Researcher: The target is a P/Homo B domain-containing protein from Mucilaginibacter. The site mixes greasy side chains with charged groups and backbone amides, so a binder must cover the former without leaving the rest stripped of water and unpaired.

Target sequence: MDISSNQLSFATLTGDYPAVNIPSATTANTITLVATGQTHGSIITDLLFRSLDTTTRNFDIILCTTGAQTTAENAVVQVSIPASSGNTGVTSLASLASLAPALFDIDMAGNRVINLESTWSIYVKNTSATTGAFYVRAKRRNF

Starting minibinder, 63 residues: SNQLLDEFFDYMMMVLLAYMGPNAEEQARRRAEGMRADVKQMSPEQQREAVRQAREEAEELYA

A model of the two together, with the target as the first chain:
């Protein structure tokens, strides 16, 4: 919900793309925050991974109340991000909605969504040390 | 007035369920309650505008 000083906008979502860099040589099992729900809640429609790593790397997806990211039960799925995803014109960006569709709910129009409360966050954890950088971007729509 | 706030809540529930999905009713209710509380703190003119916006969006989504 956007309550600007001169014009109210309650019923339309605003979109943004919070992004994080996971550098090369990031040690195994490093947890990186990607997005937190905004004040009135958010919808995550995808996480997109671009990989500069020439090795396929596995990531745990962590979905939990903010601050609970080290609790093992909150790693809800592991996905495999192909080498060079989205980087060479040969391998596409890796899409969480494509890799782990069961993690998503379905909206009225049939689109995949994760409903993210303001006290909740989505993190990623590289399960092995990286040898190239990853750029992880959430497609976030805010109330 | 409580009538304006109840109208806002009802239309916002329709909007939220359209975007969040039919299985998110409890989450949508919590969000709509928070938004209703925010609208309660507004002037009557702002409350009427909030209702108008919610109704318009709900009508568009469910058209």
């Amino acid at each position: 919900m956007d309550i600007s000083s001169n014009q109210l906008s309650f019923a339309t979502l605003t979109g943004d793309y919070p992004a994080v860099n996971i550098p090369s040589a990031t040690t195994a099992n490093t947890i990186t925050l990607v997005a937190t729900g905004q004040t009135h809640g958010s919808i995550i429609t995808d996480l997109l991974f671009r990989s500069l790593d020439t090795t396929t790397r596995n990531f745990d997806i962590i979905l939990c109340t903010t601050g609970a990211q080290t609790t093992a039960e909150n790693a809800v799925v592991q996905v495999s991000i192909p080498a060079s995803s989205g980087n060479t014109g040969v391998t596409s960006l890796a899409s969480l909605a494509s890799l782990a569709p069961a993690l998503f709910d379905i909206d009225m129009a049939g689109n995949r969504v994760i409903n993210l409360e303001s006290t909740w966050s989505i993190y990623v954890k590289n399960t092995s040390a990286t040898t190239g950088a990853f750029y992880v971007r959430a497609k976030r729509r805010n109330f | 007035s409580n009538q304006l706030l109840d109208e806002f809540f009802d239309y916002m529930m329709m909007v939220l369920l359209a975007y969040m999905g039919p299985n998110a009713e409890e989450q949508a209710r919590r969000r709509a309650e928070g938004m209703r509380a925010d609208v309660k703190q507004m002037s009557p003119e702002q409350q009427r505008e909030a209702v108008r916006q919610a109704r318009e969006e709900a009508e568009e989504l469910y058209a």

Modeller: Every structure and binding outcome here is computed, not measured.

Researcher: What does M20F+M35W do in the binder's first two helices?

Modeller: The start has no reliable pose, so neither methionine has assignable contacts. The candidate is disfavored by the calculation. It too lacks a settled position, leaving the cause unclear.

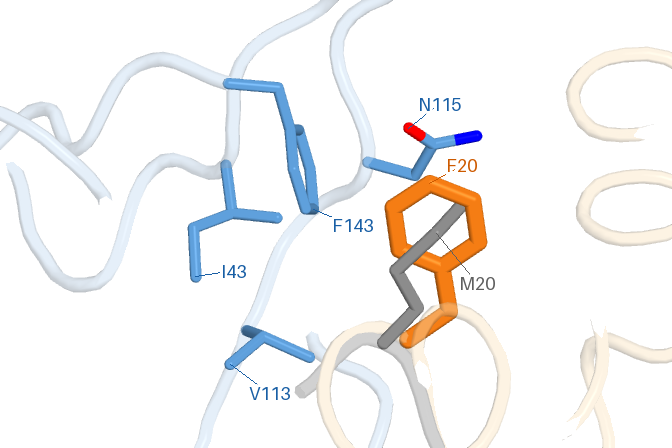
M20F near target Ile43, Val113, Asn115 and Phe143, with the old side chain gray, the new orange and target residues blue. Only one of the repeated predictions is pictured each time, with dashes for its possible hydrogen bonds; the discussion ignores those that don't recur across predictions.

Researcher: And Q27I+Y62R, in helices 2 and 3?

Modeller: The old contacts are again unknown. Predicted affinity is lower, and no dependable pose emerges to explain why.

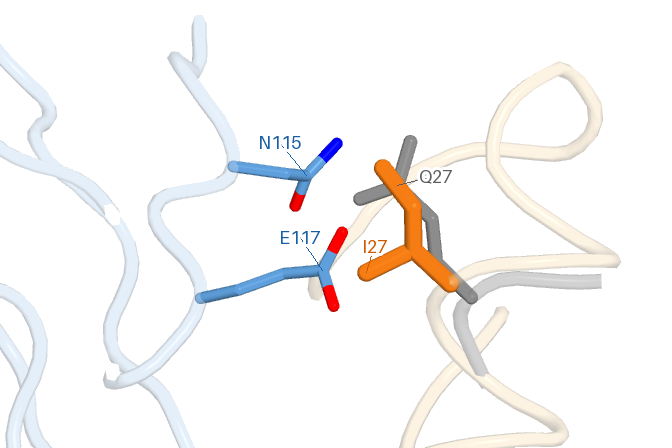
Q27I with target Asn115 and Glu117.

Researcher: What about M35I alone?

Modeller: Met35 has no defined partner, and the edit is predicted to be neutral. Ile35 does rest against target Phe10 and His40, but the start remains our template, the design to beat.

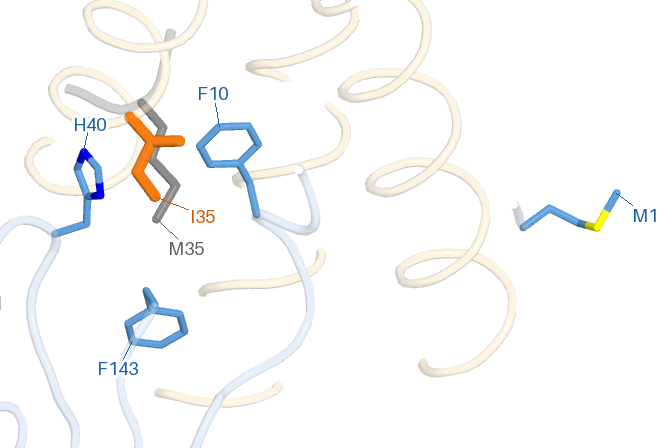
M35I with target Phe10, His40 and Phe143.

Researcher: E57I, in helix 3?

Modeller: Glu57 cannot be placed against the target. Predicted affinity is essentially unchanged, and the pose stays uncertain.

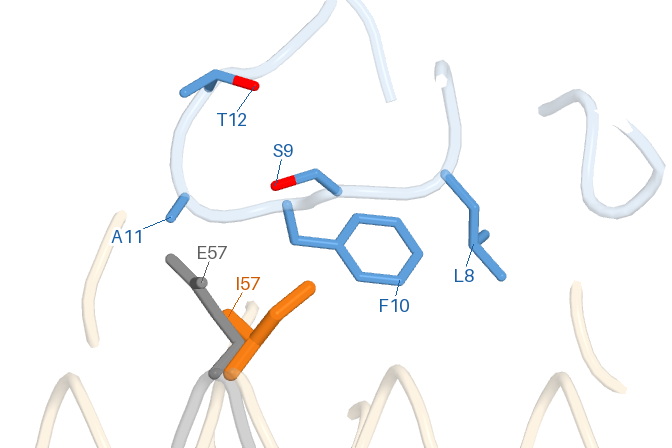
E57I with target residues Leu8 through Thr12.

Researcher: How does R31Y+D38E fare in helix 2?

Modeller: Neither old residue has known contacts. The modelled interface improves greatly, and this becomes the template. Tyr31 lies against target Gly41, Ser42, Glu117 and Phe143, hydrogen bonding to the backbone of Ser42 and Leu116. Glu38 meets target Phe10 and hydrogen bonds to His40. A polar-tipped ring and a longer acid plausibly suit this mixed surface, though this candidate cannot separate their contributions.

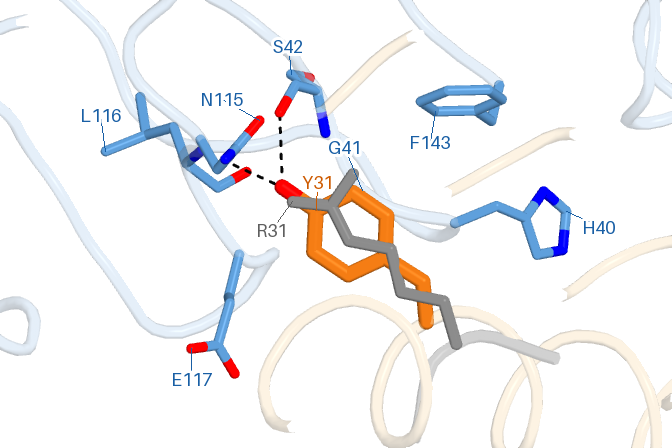
R31Y with target Gly41, Ser42, Leu116, Glu117 and Phe143.

Researcher: What follows from Y19Q+G21R?

Modeller: Tyr19, in helix 1, covers target Leu13 and Phe143, while loop residue Gly21 grazes target Ile106 and Asp107. The candidate is expected to be a much weaker binder. Its pose becomes uncertain, perhaps through lost aromatic packing, a crowded loop, or both.

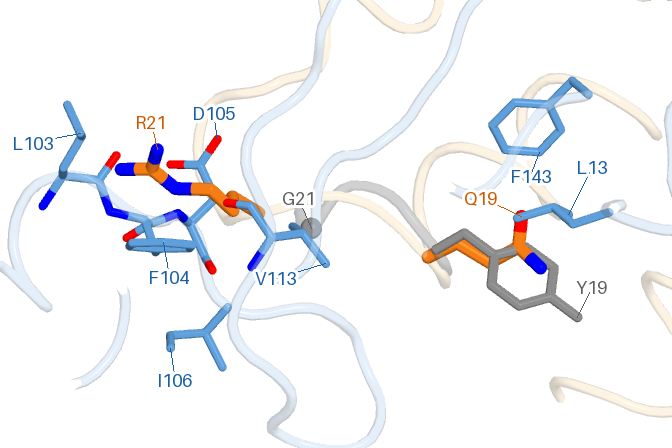
Y19Q+G21R laid onto the template's pose, with target Leu13, Asp105, Ile106 and Phe143.

Researcher: And A24H, in that loop?

Modeller: Ala24 only brushes target Asn115. The edit is predicted to be strongly deleterious. No reliable pose remains, so poor tolerance of bulk is only a guess.

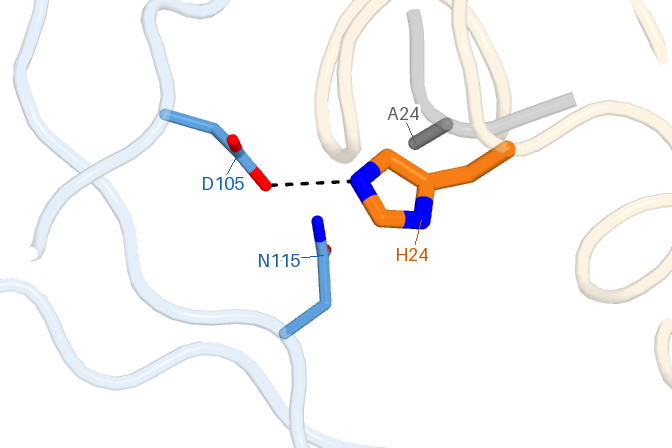
A24H with target Asp105 and Asn115.

Researcher: What about R30V+Y62F?

Modeller: Arg30, in helix 2, forms a salt bridge with target Glu117, and Tyr62 leans on target Met108. Predicted affinity is far lower. Both replacements still touch those partners, but the salt bridge disappears, as does binder Gln27's hydrogen bond to Glu117. Leaving that carboxylate unpaired is a likely cost, although Y62F may contribute.

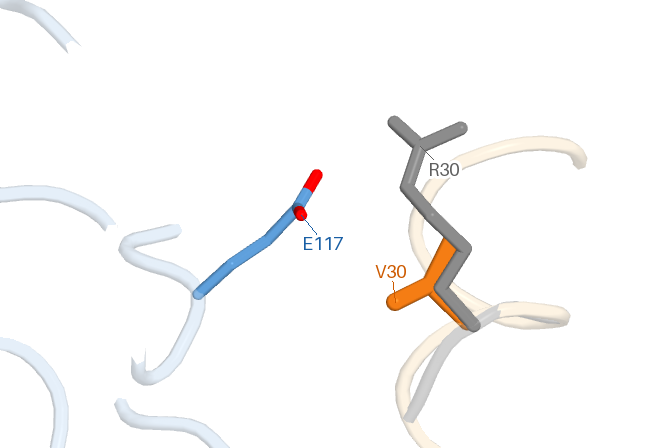
R30V with target Glu117.

Researcher: Q53N+L61Y, both in helix 3?

Modeller: Gln53 contacts target Ser9, and Leu61 target Met108. The calculation disfavors the pair. Asn53 keeps Ser9 and hydrogen bonds to the backbone of target Leu8, a residue binder Glu49 now touches, but Tyr61 scarcely reaches Met108. Poorer packing there may outweigh the gains.

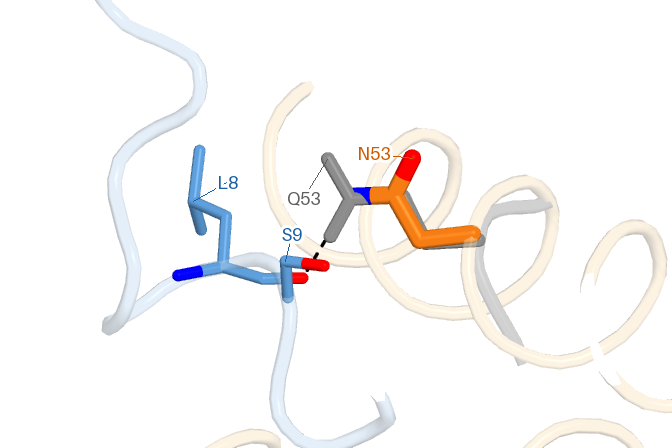
Q53N with target Leu8 and Ser9.

Researcher: What does L16K do in helix 1?

Modeller: Leu16 sits against target Phe143. The modelled interface deteriorates sharply, with no trustworthy pose left. A charged amine is probably a poor substitute for leucine beside this nonpolar ring.

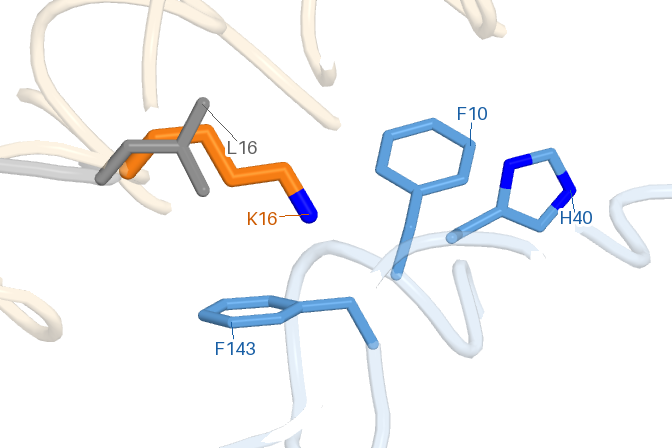
L16K with target Phe10, His40 and Phe143.

Researcher: And A18M+G21L?

Modeller: Ala18, in helix 1, nestles against target Met108, their backbones hydrogen bonded, while Gly21 skims target Ile106 and Asp107. This candidate is heavily disfavored by the calculation. Its placement is unresolved; either larger side chain might prevent that close approach.

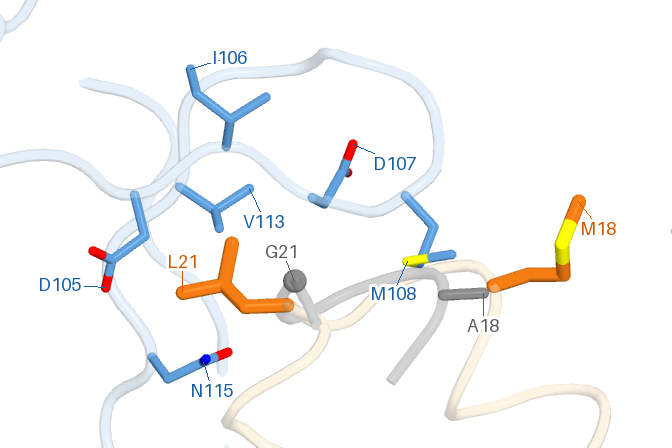
A18M+G21L with target Ile106, Asp107 and Met108.

Researcher: What happens with E57K?

Modeller: Glu57 rests on target Ala11. The edit is predicted to be beneficial and joins R31Y+D38E in the template. Lys57 touches the same alanine, so its contacts don't explain the gain. Isoleucine was neutral here, hinting that positive charge helps, but that comparison uses the starting design.

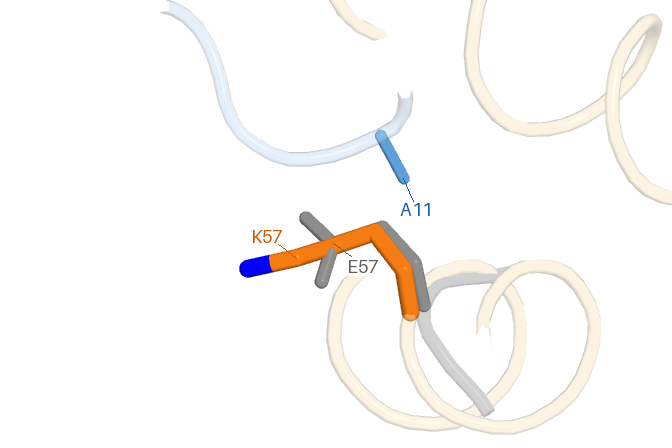
E57K with target Ala11.

Researcher: How about Y31K+Q53S?

Modeller: In this template, Tyr31 contacts target Gly41, Glu117 and Phe143 and bonds to the Ser42 and Leu116 backbone. Gln53 hydrogen bonds to target Leu8 and Ser9. A much weaker binder is expected. Lys31 keeps Phe143 but bonds to target His40's backbone instead, and Ser53 makes only glancing contact. Binder Gln27 loses its bond to target Asn115, though binder Met20 gains Phe143. Either edit's lost hydrogen bonds could be responsible.

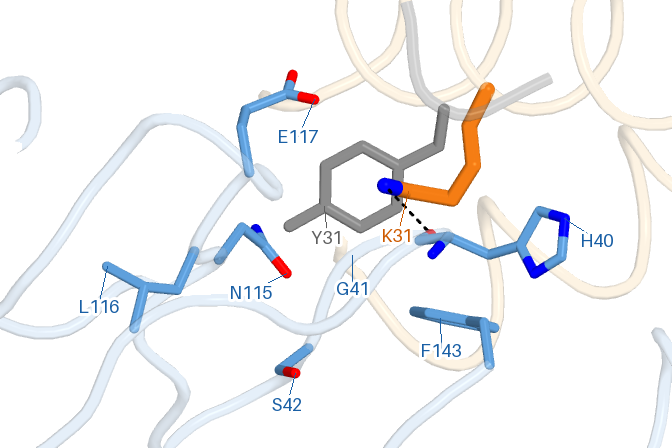
Y31K with target His40, Ser42, Leu116 and Phe143.

Researcher: And L16A+Y19R?

Modeller: Both old residues touch target Phe143, and Tyr19 also target Leu13. The modelled interface deteriorates greatly. Ala16 has no lasting contact, Arg19 keeps only Phe143, and the binder shifts. Its Met20 and Gln27 gain packing, but Val15 leaves target Ala11 and Gln27 loses its hydrogen bonds. Thinner hydrophobic cover probably unseats helix 1.

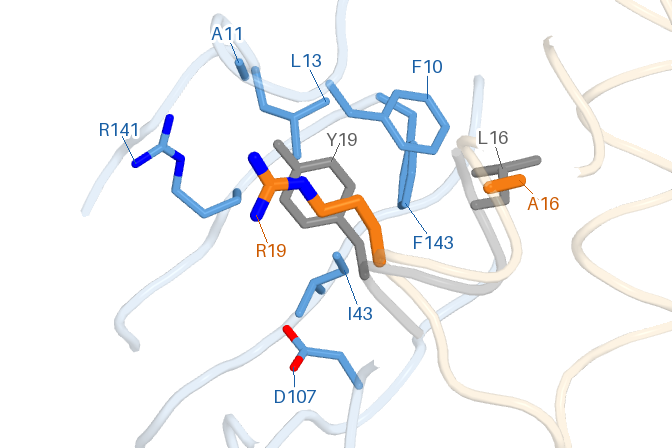
L16A+Y19R with target Ala11, Leu13 and Phe143.

Researcher: M12R, earlier in that helix?

Modeller: Met12 lies across target Phe10 and Ala11. Predicted affinity is much lower. Arg12 hydrogen bonds to Phe10's backbone, and other contacts form, but binder Val15, Met35 and Glu38 lose packing against target Ala11, Phe143 and Phe10, respectively. The new bonds apparently cannot repay the disturbed nonpolar fit.

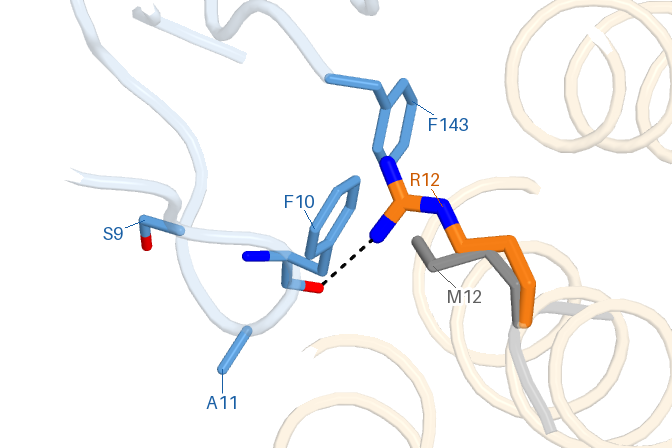
M12R with target Phe10, Ala11 and Phe143.

Researcher: What does Y31R do by itself?

Modeller: Tyr31 spans target Gly41, Glu117 and Phe143 while bonding to Ser42 and Leu116. The reversion is predicted to be strongly deleterious. Arg31 retains those backbone bonds but loses Glu117, and binder Gln27 loses its bonds to target Asn115 and Glu117. This isolates tyrosine's contribution and suggests, consistent with the lysine candidate, that ring shape matters beyond hydrogen bonding.

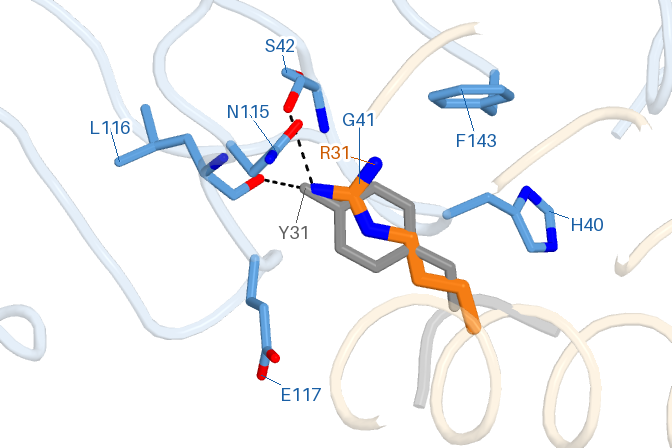
Y31R with target Ser42, Leu116, Glu117 and Phe143.

Researcher: And G21P?

Modeller: Gly21 lightly contacts target Ile106 and Asp107. The calculation strongly disfavors proline. Pro21 reaches target Asp105 and binder Tyr19 gains target Ile43, but binder Met20 and Gln27 lose hydrogen bonds to target Asn115, and Val15 leaves target Ala11. Glycine's small size and backbone freedom may be needed, which also fits the arginine and leucine candidates.

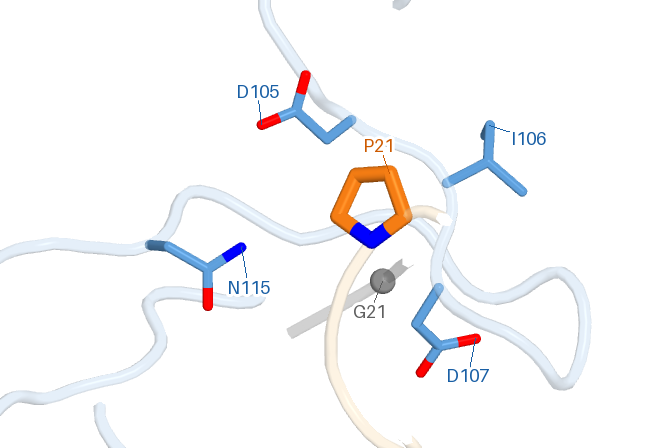
G21P with target Asp105, Ile106, Asp107 and Asn115.

Researcher: Which design comes out best overall?

Modeller: R31Y+D38E+E57K, which has a confidently modelled interface and is expected to be a far stronger binder than the start.

Its sequence: SNQLLDEFFDYMMMVLLAYMGPNAEEQARRYAEGMRAEVKQMSPEQQREAVRQAREKAEELYA

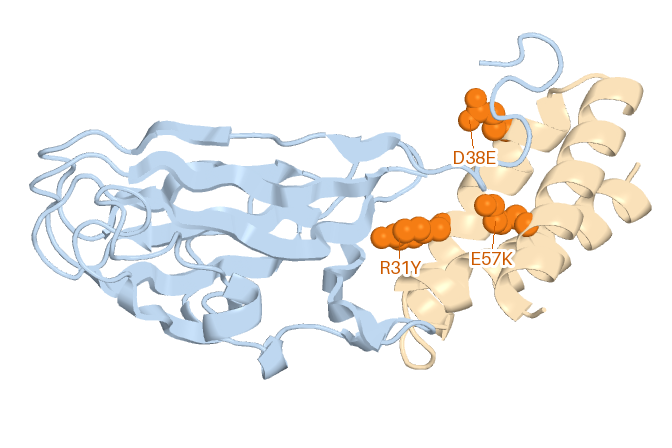
The final complex, with the target pale blue, the binder pale orange and side chains that differ from the start as orange spheres.

Researcher: What does this target want from a binder?

Modeller: The predictions favor hydrophobic cover for target Phe10, Ala11, Leu13 and Phe143, supplied by binder residues including Met12, Leu16 and Tyr19. They favor tyrosine at binder position 31, combining ring packing with bonds to the target backbone.

Around that center, the favored design supplies polar partners: binder Gln27 and Arg30 for target Glu117, Glu38 for target His40, and Gln53 for target Leu8 and Ser9, though none is assessed alone. Lysine is preferred to glutamate at binder position 57. The predictions argue against putting charges on the hydrophobic face, leaving target Glu117 unpaired, or enlarging binder Ala18, Gly21 and Ala24 around the turn.